# Minibinder mutations against the flagellar protein FlgN

Target, flagellar protein FlgN from Hyphomicrobiales: MNDEVKRISQAIKSRDEAEMLLRRIGDSMVKLVQIFEKETKLVEAGQISRAAQLTQEKTDLAAMYLREIELLKSNAGFIGQTVPVLVDELRRAHQTFREILSHNLRVVATAQSVAEGIMRGASEEAARKSSPQGYGSNGKVAAPARGGRPVMVSRAS

Starting binder: MKKNDDDDDDEIFEKLLKIFLKVMKIFKKKKQKLMKKAKKSGGSDDGIIALIIFYLPSSIIMQKFLKLLLQLI

Structure prediction before any mutation:
Amino acid sequence: MNDEVKRISQAIKSRDEAEMLLRRIGDSMVKLVQIFEKETKLVEAGQISRAAQLTQEKTDLAAMYLREIELLKSNAGFIGQTVPVLVDELRRAHQTFREILSHNLRVVATAQSVAEGIMRGASEEAARKSSPQGYGSNGKVAAPARGGRPVMVSRAS
Amino acid sequence: MKKNDDDDDDEIFEKLLKIFLKVMKIFKKKKQKLMKKAKKSGGSDDGIIALIIFYLPSSIIMQKFLKLLLQLI
Repeated sequence: MNDEVKRISQAIKSRDEAEMLLRRIGDSMVKLVQIFEKETKLVEAGQISRAAQLTQEKTDLAAMYLREIELLKSNAGFIGQTVPVLVDELRRAHQTFREILSHNLRVVATAQSVAEGIMRGASEEAARKSSPQGYGSNGKVAAPARGGRPVMVSRAS
Repeated sequence: MKKNDDDDDDEIFEKLLKIFLKVMKIFKKKKQKLMKKAKKSGGSDDGIIALIIFYLPSSIIMQKFLKLLLQLI
């Protein structure tokens, strides 16, 4: 453990190592952008089962990207002095990635709201079929139906 | 974050990354259990609906966590 941590914090000591790390981050970011765009399109098309199939790859890529970013942050001074042009390119790409992620989140959140509305409607329909008594007739005048639980339960078939 | 708070942001980033990875493991296990139940029910609509009910909120949580982590960069 300690040796691995020491090796990681010393891993970026040359221009070649810095360039290699930034290329890995860039590759991970491109793959993440592509998978979030694919998920967004599938969810917008209502193909939620297909979108859900992307979850493992999406999660693995995000974890890899974030760990690579952690290594970059640990060596930010050296990398920023050694390959400043590549860092700037990565920063611009990162801003684009944040925009794509923000759009994806809005799309998935909208789909969640639609799915919740569908489930509320199904639950209300099931409850209505199990207990066909209307609220208006039972709200005030339902004193004899004060034990409305037995009525609702007896009609659950 | 713009100026003198690099150490605090790095520490917060590391803590949030660890939590993110733990939450993703939990979601993976729950997804696997739901997929097994969907197969046992013969791919019925109920099994598929359970997967969708899990996928959407877990994806929202993941993307919100990821969005937060990206802001600390």

All structures and binding outcomes here were predicted by computation, and none was measured.

## p.Met62Tyr

With p.Met62Tyr, the binder was predicted to bind much less avidly than the reference, the best design so far and at this point the starting sequence. Met62, in the binder's second helix, had rested against target Lys58. The mutant could not be placed reliably, perhaps because a rigid aromatic ring did not fit where flexible methionine had.

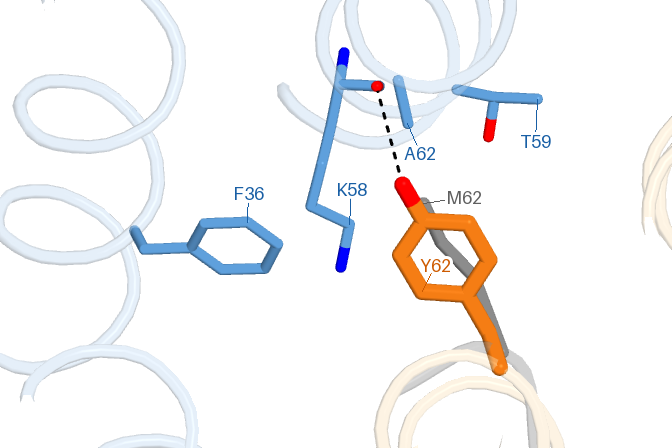
Close-up of p.Met62Tyr near target Phe36, Lys58, Thr59 and Ala62, with the old side chain gray, the new one orange and target residues blue. Dashes in these pictures mark polar contacts in a single prediction; the text goes by what most predictions agree on, which may be fewer bonds.

## p.Leu21Ser

Under p.Leu21Ser, the modelled interaction was strongly disfavored. Leu21, in the binder's first helix, had covered target Ala63, and with serine no dependable binding arrangement emerged. A small polar side chain probably left that nonpolar contact unfilled.

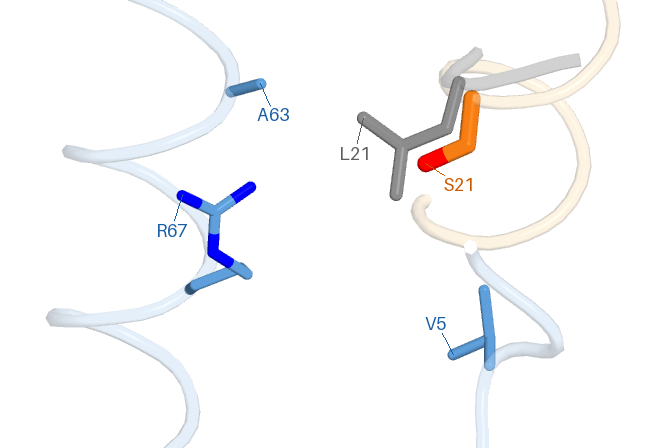
Close-up of p.Leu21Ser with target Ala63 and Arg67.

## p.Ile61Thr

In the prediction, p.Ile61Thr rendered the binder less sticky toward FlgN. Ile61, in the second helix, had no consistent target partner, yet the mutant's placement became uncertain. The contacts did not explain this, though threonine may have supported the binder's fold less well.

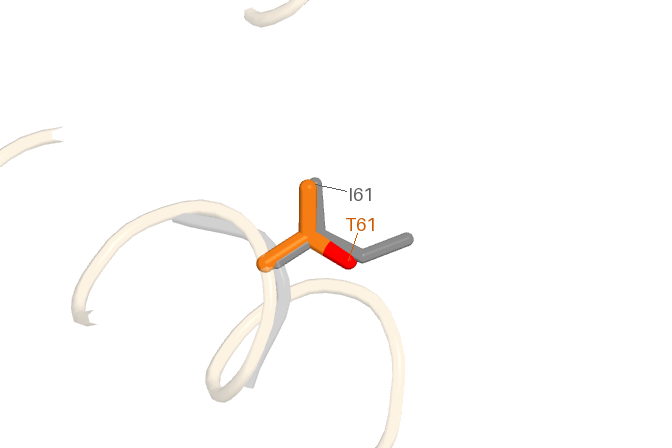
Close-up of p.Ile61Thr, with no target residue near enough to draw.

## p.Ile73Gln

When the binder carried p.Ile73Gln, its predicted affinity fell. Ile73, the last residue and just beyond the second helix, had lain against target Ile69 and His94. The glutamine design had no well-defined position on the target, suggesting that this terminus needed a nonpolar side chain.

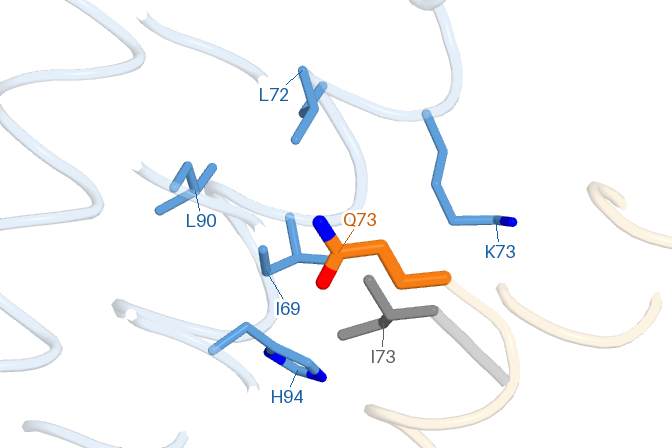
Close-up of p.Ile73Gln with target Ile69, Lys73 and His94.

## p.Leu21Val

Per the model, p.Leu21Val impaired recognition of the target, and the complex was again uncertain. The penalty was smaller than for serine. Valine kept the hydrophobic character of binder Leu21 but probably lacked its reach toward target Ala63.

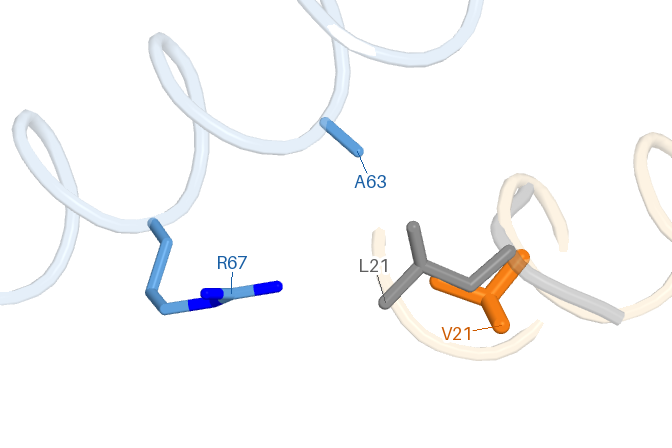
Close-up of p.Leu21Val with target Ala63 and Arg67.

## p.Leu70Lys

The mutation p.Leu70Lys was computed to be highly unfavorable for binding. Near the end of the binder's second helix, Leu70 had nestled among target Tyr65, His94, Phe97 and Arg98, with a backbone hydrogen bond to His94. No trustworthy complex was found for lysine, whose charge presumably suited neither the aromatic surroundings nor the nearby arginine.

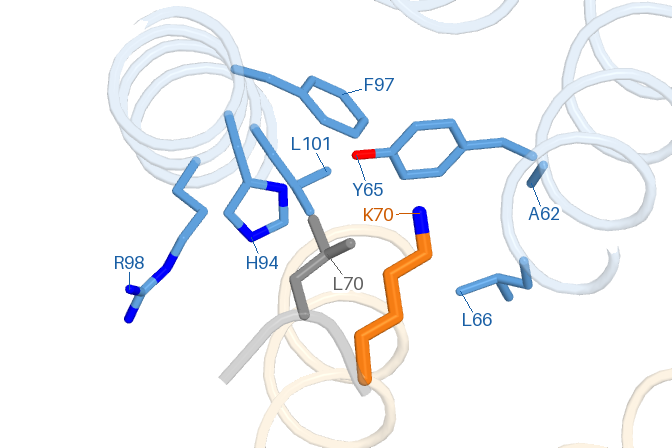
Close-up of p.Leu70Lys, laid onto the earlier design's pose, with target Tyr65, His94, Phe97 and Arg98.

## p.Gln71Ala

With p.Gln71Ala, the binder was expected to bind more avidly, and this design became the reference. Both glutamine and alanine only grazed target Arg98, so the contacts offered no explanation. Alanine's preference for helices may have steadied the end of the binder's second helix.

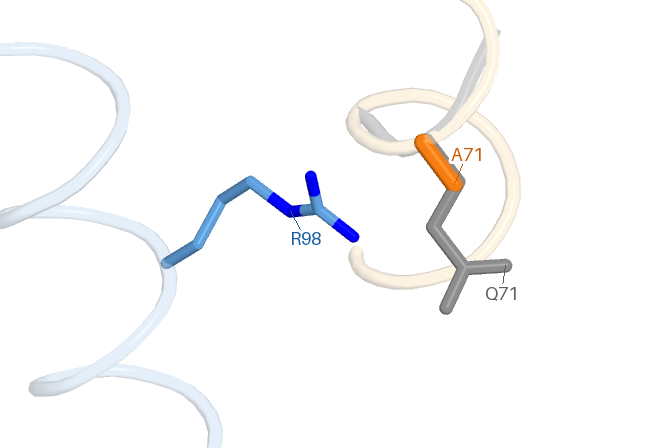
Close-up of p.Gln71Ala with target Arg98.

## p.Gln63Ser

Under p.Gln63Ser, the predicted interaction was heavily disfavored. Binder Gln63 had hydrogen-bonded to target Glu39 and Asn104 while leaning on Phe36 and Leu101. The serine design could not be positioned with confidence. Although polar, serine was probably too short to bridge those partners or fill the space between them.

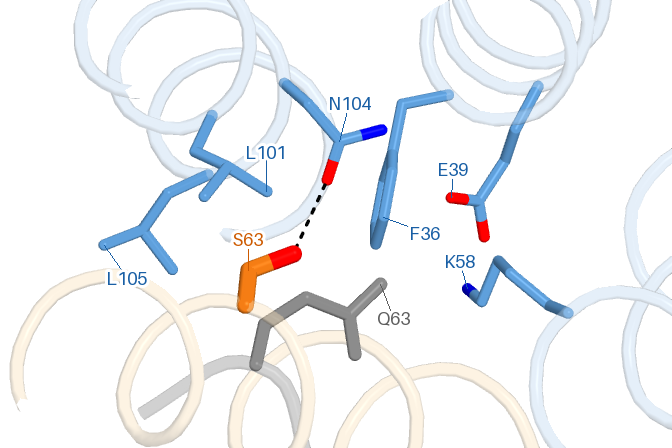
Close-up of p.Gln63Ser with target Phe36, Glu39, Leu101 and Asn104.

## p.Lys67Leu

As modelled, p.Lys67Leu made the binder stickier toward the target, and it was carried forward. Lys67, in the second helix, had merely brushed target Leu101, Ser102 and Leu105, whereas leucine settled against Leu101. The gain plausibly came from replacing a charge with a hydrophobic partner for this leucine-rich surface.

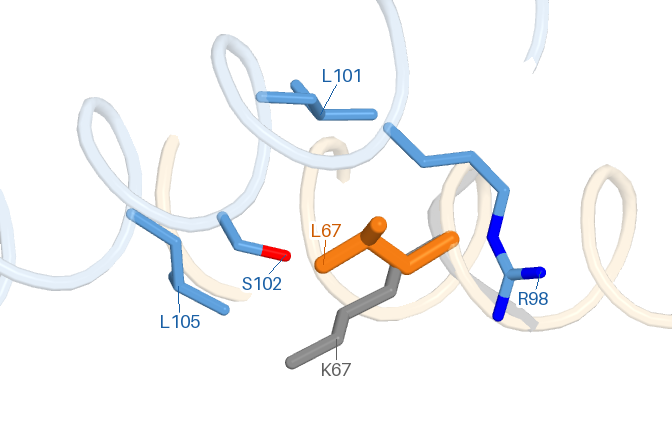
Close-up of p.Lys67Leu with target Leu101, Ser102 and Leu105.

## p.Pro57Lys/p.Leu66Met

When the binder carried p.Pro57Lys/p.Leu66Met, its computed affinity rose, and both mutations entered the reference. Binder Pro57 had skimmed target Gln112, and lysine lightly touched both Gln112 and Glu116. At binder position 66, methionine kept target Phe36 and Leu101, gave up target Leu66, and reached Ala62 and Phe97.

Elsewhere, binder Ile49 met target Met119, while binder Phe13, Lys28 and Leu70 lost target Leu66, Gln56 and Tyr65, respectively. Removing proline may have regularized the second helix, and flexible methionine may have fitted its pocket better, but neither mutation was tested alone.

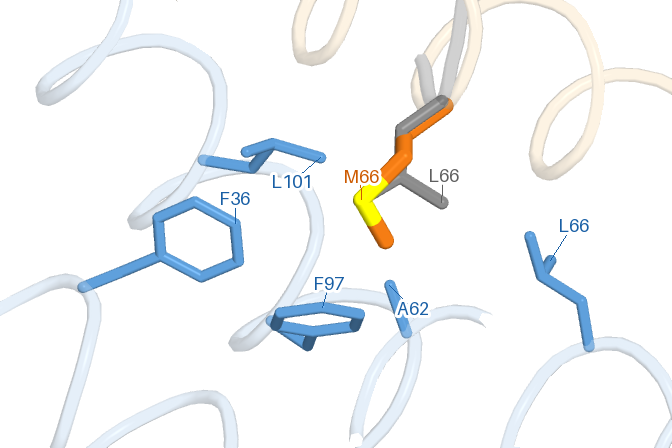
Close-up of p.Leu66Met with target Phe36, Ala62, Leu66, Phe97 and Leu101.

## p.Met66His

Per the model, p.Met66His severely impaired recognition. Histidine retained methionine's target partners, Phe36, Ala62, Phe97 and Leu101, and added Leu66. Binder Phe13, Met24 and Ile53 also gained contacts, while binder Met62 lost target Lys58. The likely cost was burying a polar ring in a hydrophobic pocket that had accepted both leucine and methionine.

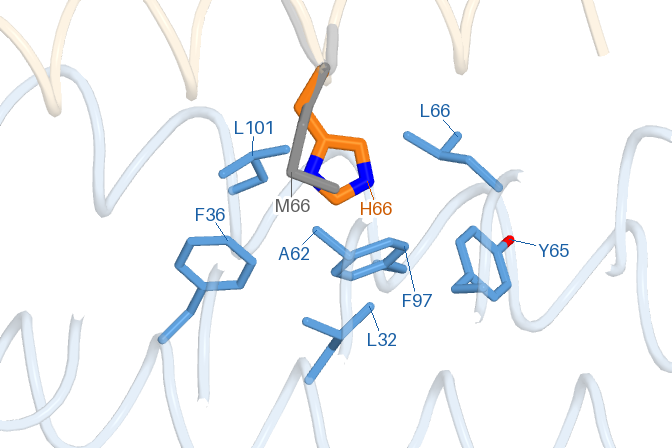
Close-up of p.Met66His with target Phe36, Ala62, Leu66, Phe97 and Leu101.

## p.Glu11Ile

The mutation p.Glu11Ile was predicted to be neutral for binding and was not kept. Neither side chain at this position in the binder's first helix touched the target consistently, so the added hydrophobic surface apparently had nothing to engage.

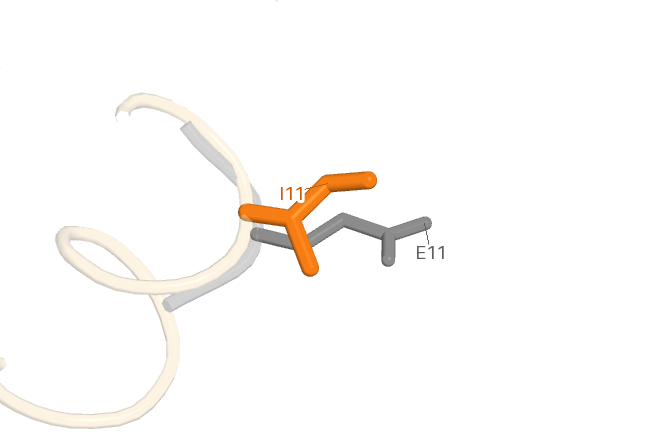
Close-up of p.Glu11Ile, with no target residue near enough to draw.

## p.Leu72Trp

With p.Leu72Trp, the binder was expected to bind less avidly. Binder residue 72 held target Lys73 through a backbone hydrogen bond both before and after, and the larger ring found no partner. Binder Ile53 and Leu70 gained target Met119 and Tyr65, respectively, so the contacts left the decline unexplained.

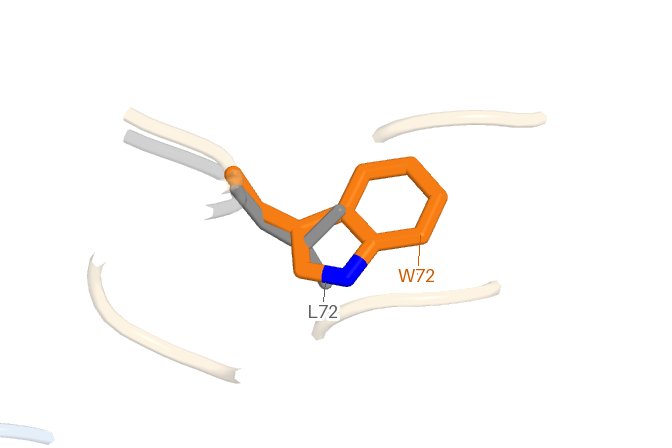
Close-up of p.Leu72Trp, with no target residue near enough to draw.

## p.Ala71Gln

Under the reversion p.Ala71Gln, the modelled interaction was essentially unaffected, and the reference kept alanine. Either residue made only glancing contact with target Arg98. Alanine's earlier advantage therefore did not reappear, and it may have depended on the surrounding sequence or been less firm than it first seemed.

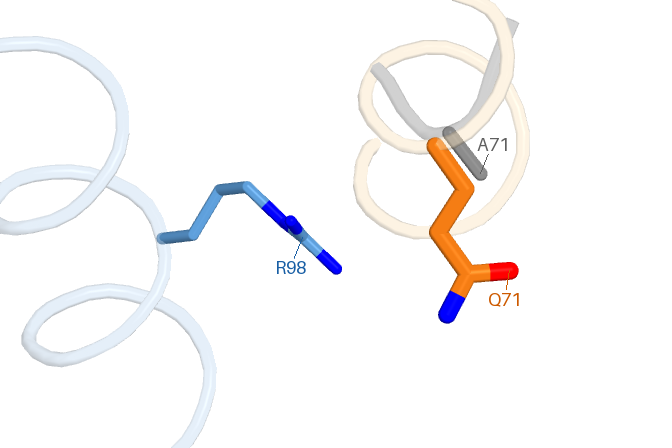
Close-up of p.Ala71Gln with target Arg98.

## p.Ile60Val

In the prediction, p.Ile60Val rendered the binder stickier, giving a new reference. Valine kept the same target partners as isoleucine: Leu105, Val108, Ala109 and Gln112. Farther along the second helix, binder Ile53 gained target Ala115. The smaller hydrophobic side chain may have let the helices sit more snugly together.

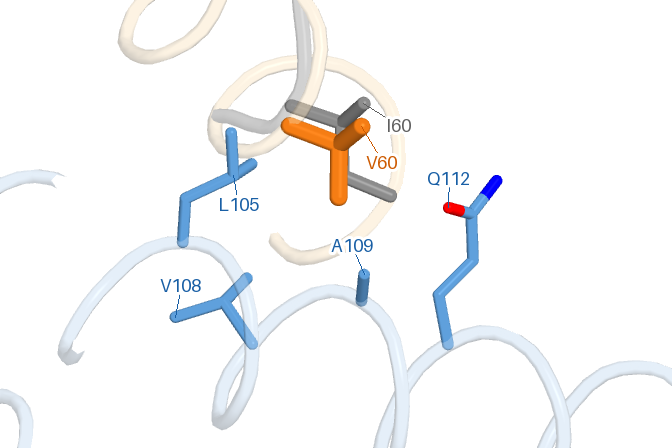
Close-up of p.Ile60Val with target Leu105, Val108, Ala109 and Gln112.

## p.Ile73Val

When the binder carried p.Ile73Val, its predicted affinity held about steady, and isoleucine stayed. Valine preserved the contacts with target Ile69 and His94, and binder Leu70 regained target Tyr65. Taken with the glutamine result, this suggested that nonpolar character mattered more than exact size at the terminus.

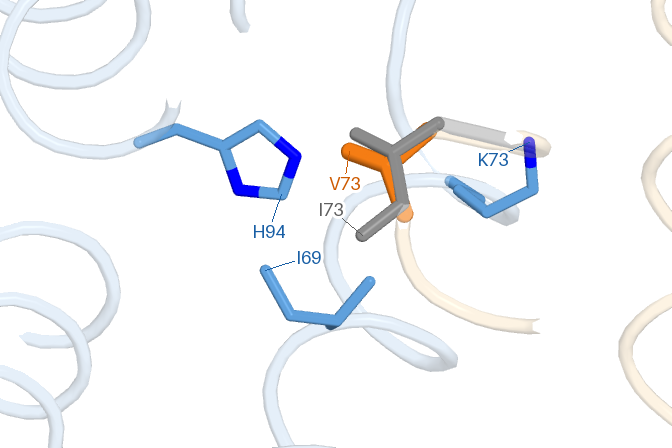
Close-up of p.Ile73Val with target Ile69, Lys73 and His94.

## p.Asp10Tyr/p.Leu21Lys

Per the model, p.Asp10Tyr/p.Leu21Lys impaired recognition. In the binder's first helix, Asp10 had formed a salt bridge with target Lys73, whereas tyrosine lay against Glu70, Lys73 and Ser74 without that charge pairing. Binder Leu21 had contacted target Ala63 and Arg67, and lysine instead brought a positive charge close to Arg67.

Binder Glu14 also lost its packing against target Glu70, while binder Leu70 gained target Tyr65. The broken salt bridge and the charge repulsion were both plausible costs, but their shares could not be separated.

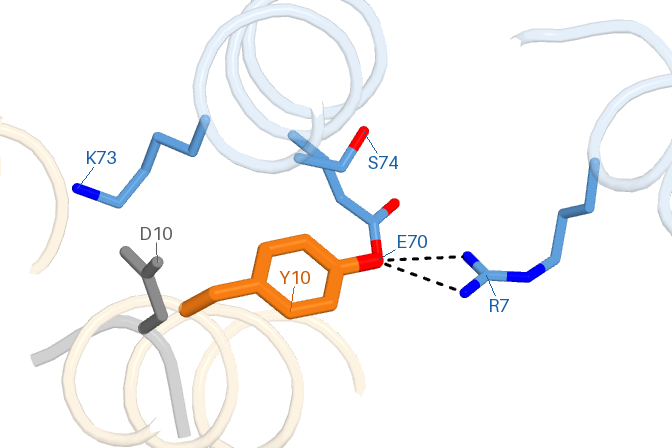
Close-up of p.Asp10Tyr with target Glu70, Lys73 and Ser74.

## p.Tyr55His/p.Leu56Lys

The pair p.Tyr55His/p.Leu56Lys was computed to be very unfavorable for binding, and the mutant had no reliable placement. Binder Tyr55 had hydrogen-bonded to target Glu39 and covered Ile48, Ala51 and Ala52, while binder Leu56 had fitted against target Ile48, Ala111 and Gln112. Histidine may have fallen short of Glu39, and lysine put a charge on a mostly nonpolar patch. Either or both could have been responsible.

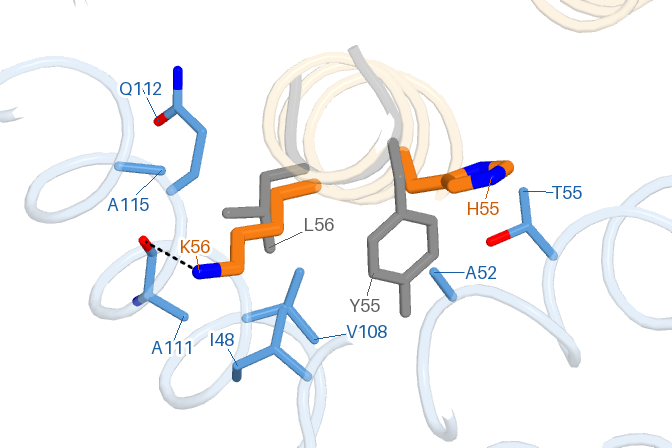
Close-up of p.Tyr55His/p.Leu56Lys with target Ile48, Ala52, Ala111 and Gln112.

## The resulting design

The best design carried p.Pro57Lys/p.Ile60Val/p.Leu66Met/p.Lys67Leu/p.Gln71Ala. It was predicted to bind far better than the starting binder, with a confidently modelled interface.

Final binder: MKKNDDDDDDEIFEKLLKIFLKVMKIFKKKKQKLMKKAKKSGGSDDGIIALIIFYLKSSVIMQKFMLLLLALI

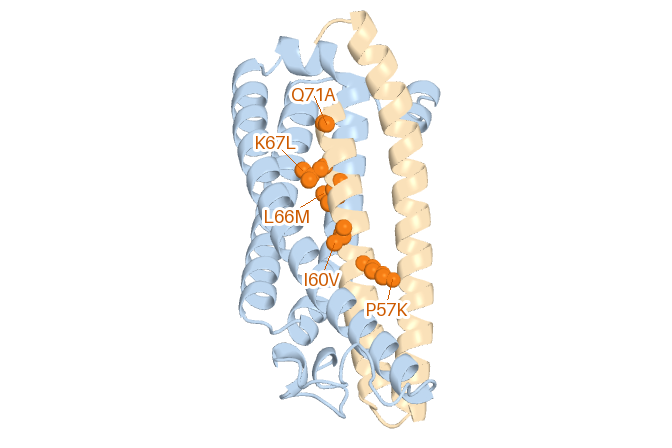
The whole final complex, with the target pale blue, the binder pale orange and the side chains that differ from the start as orange spheres.

## What FlgN wants from a binder

The predictions favored a largely hydrophobic face on the binder's second helix, anchored by well-placed polar groups. Binder Gln63 supplied a long hydrogen-bonding side chain for target Glu39 and Asn104. Around it, the favored residues were flexible, nonpolar Met66 against target Phe36 and Phe97, Leu67 against target Leu101, and compact Val60 against target Leu105 and Val108. The helix also did best with Ile61, Met62 and the Tyr55 and Leu56 pair retained. Toward the terminus, the models preferred Leu70 beside target His94 and Phe97, and isoleucine or valine at binder position 73.

On the first helix, they favored full-length Leu21 over target Ala63. Binder Asp10 paired with target Lys73, though its value, like that of binder Lys57, was never isolated.

The predictions argued against polar or charged replacements at binder positions 21, 66, 70 and 73, shorter side chains at 21 and 63, and bulky aromatics at 62 and 72. Additional contacts alone did not signal better predicted binding, and the chemistry of the buried side chain appeared to matter more.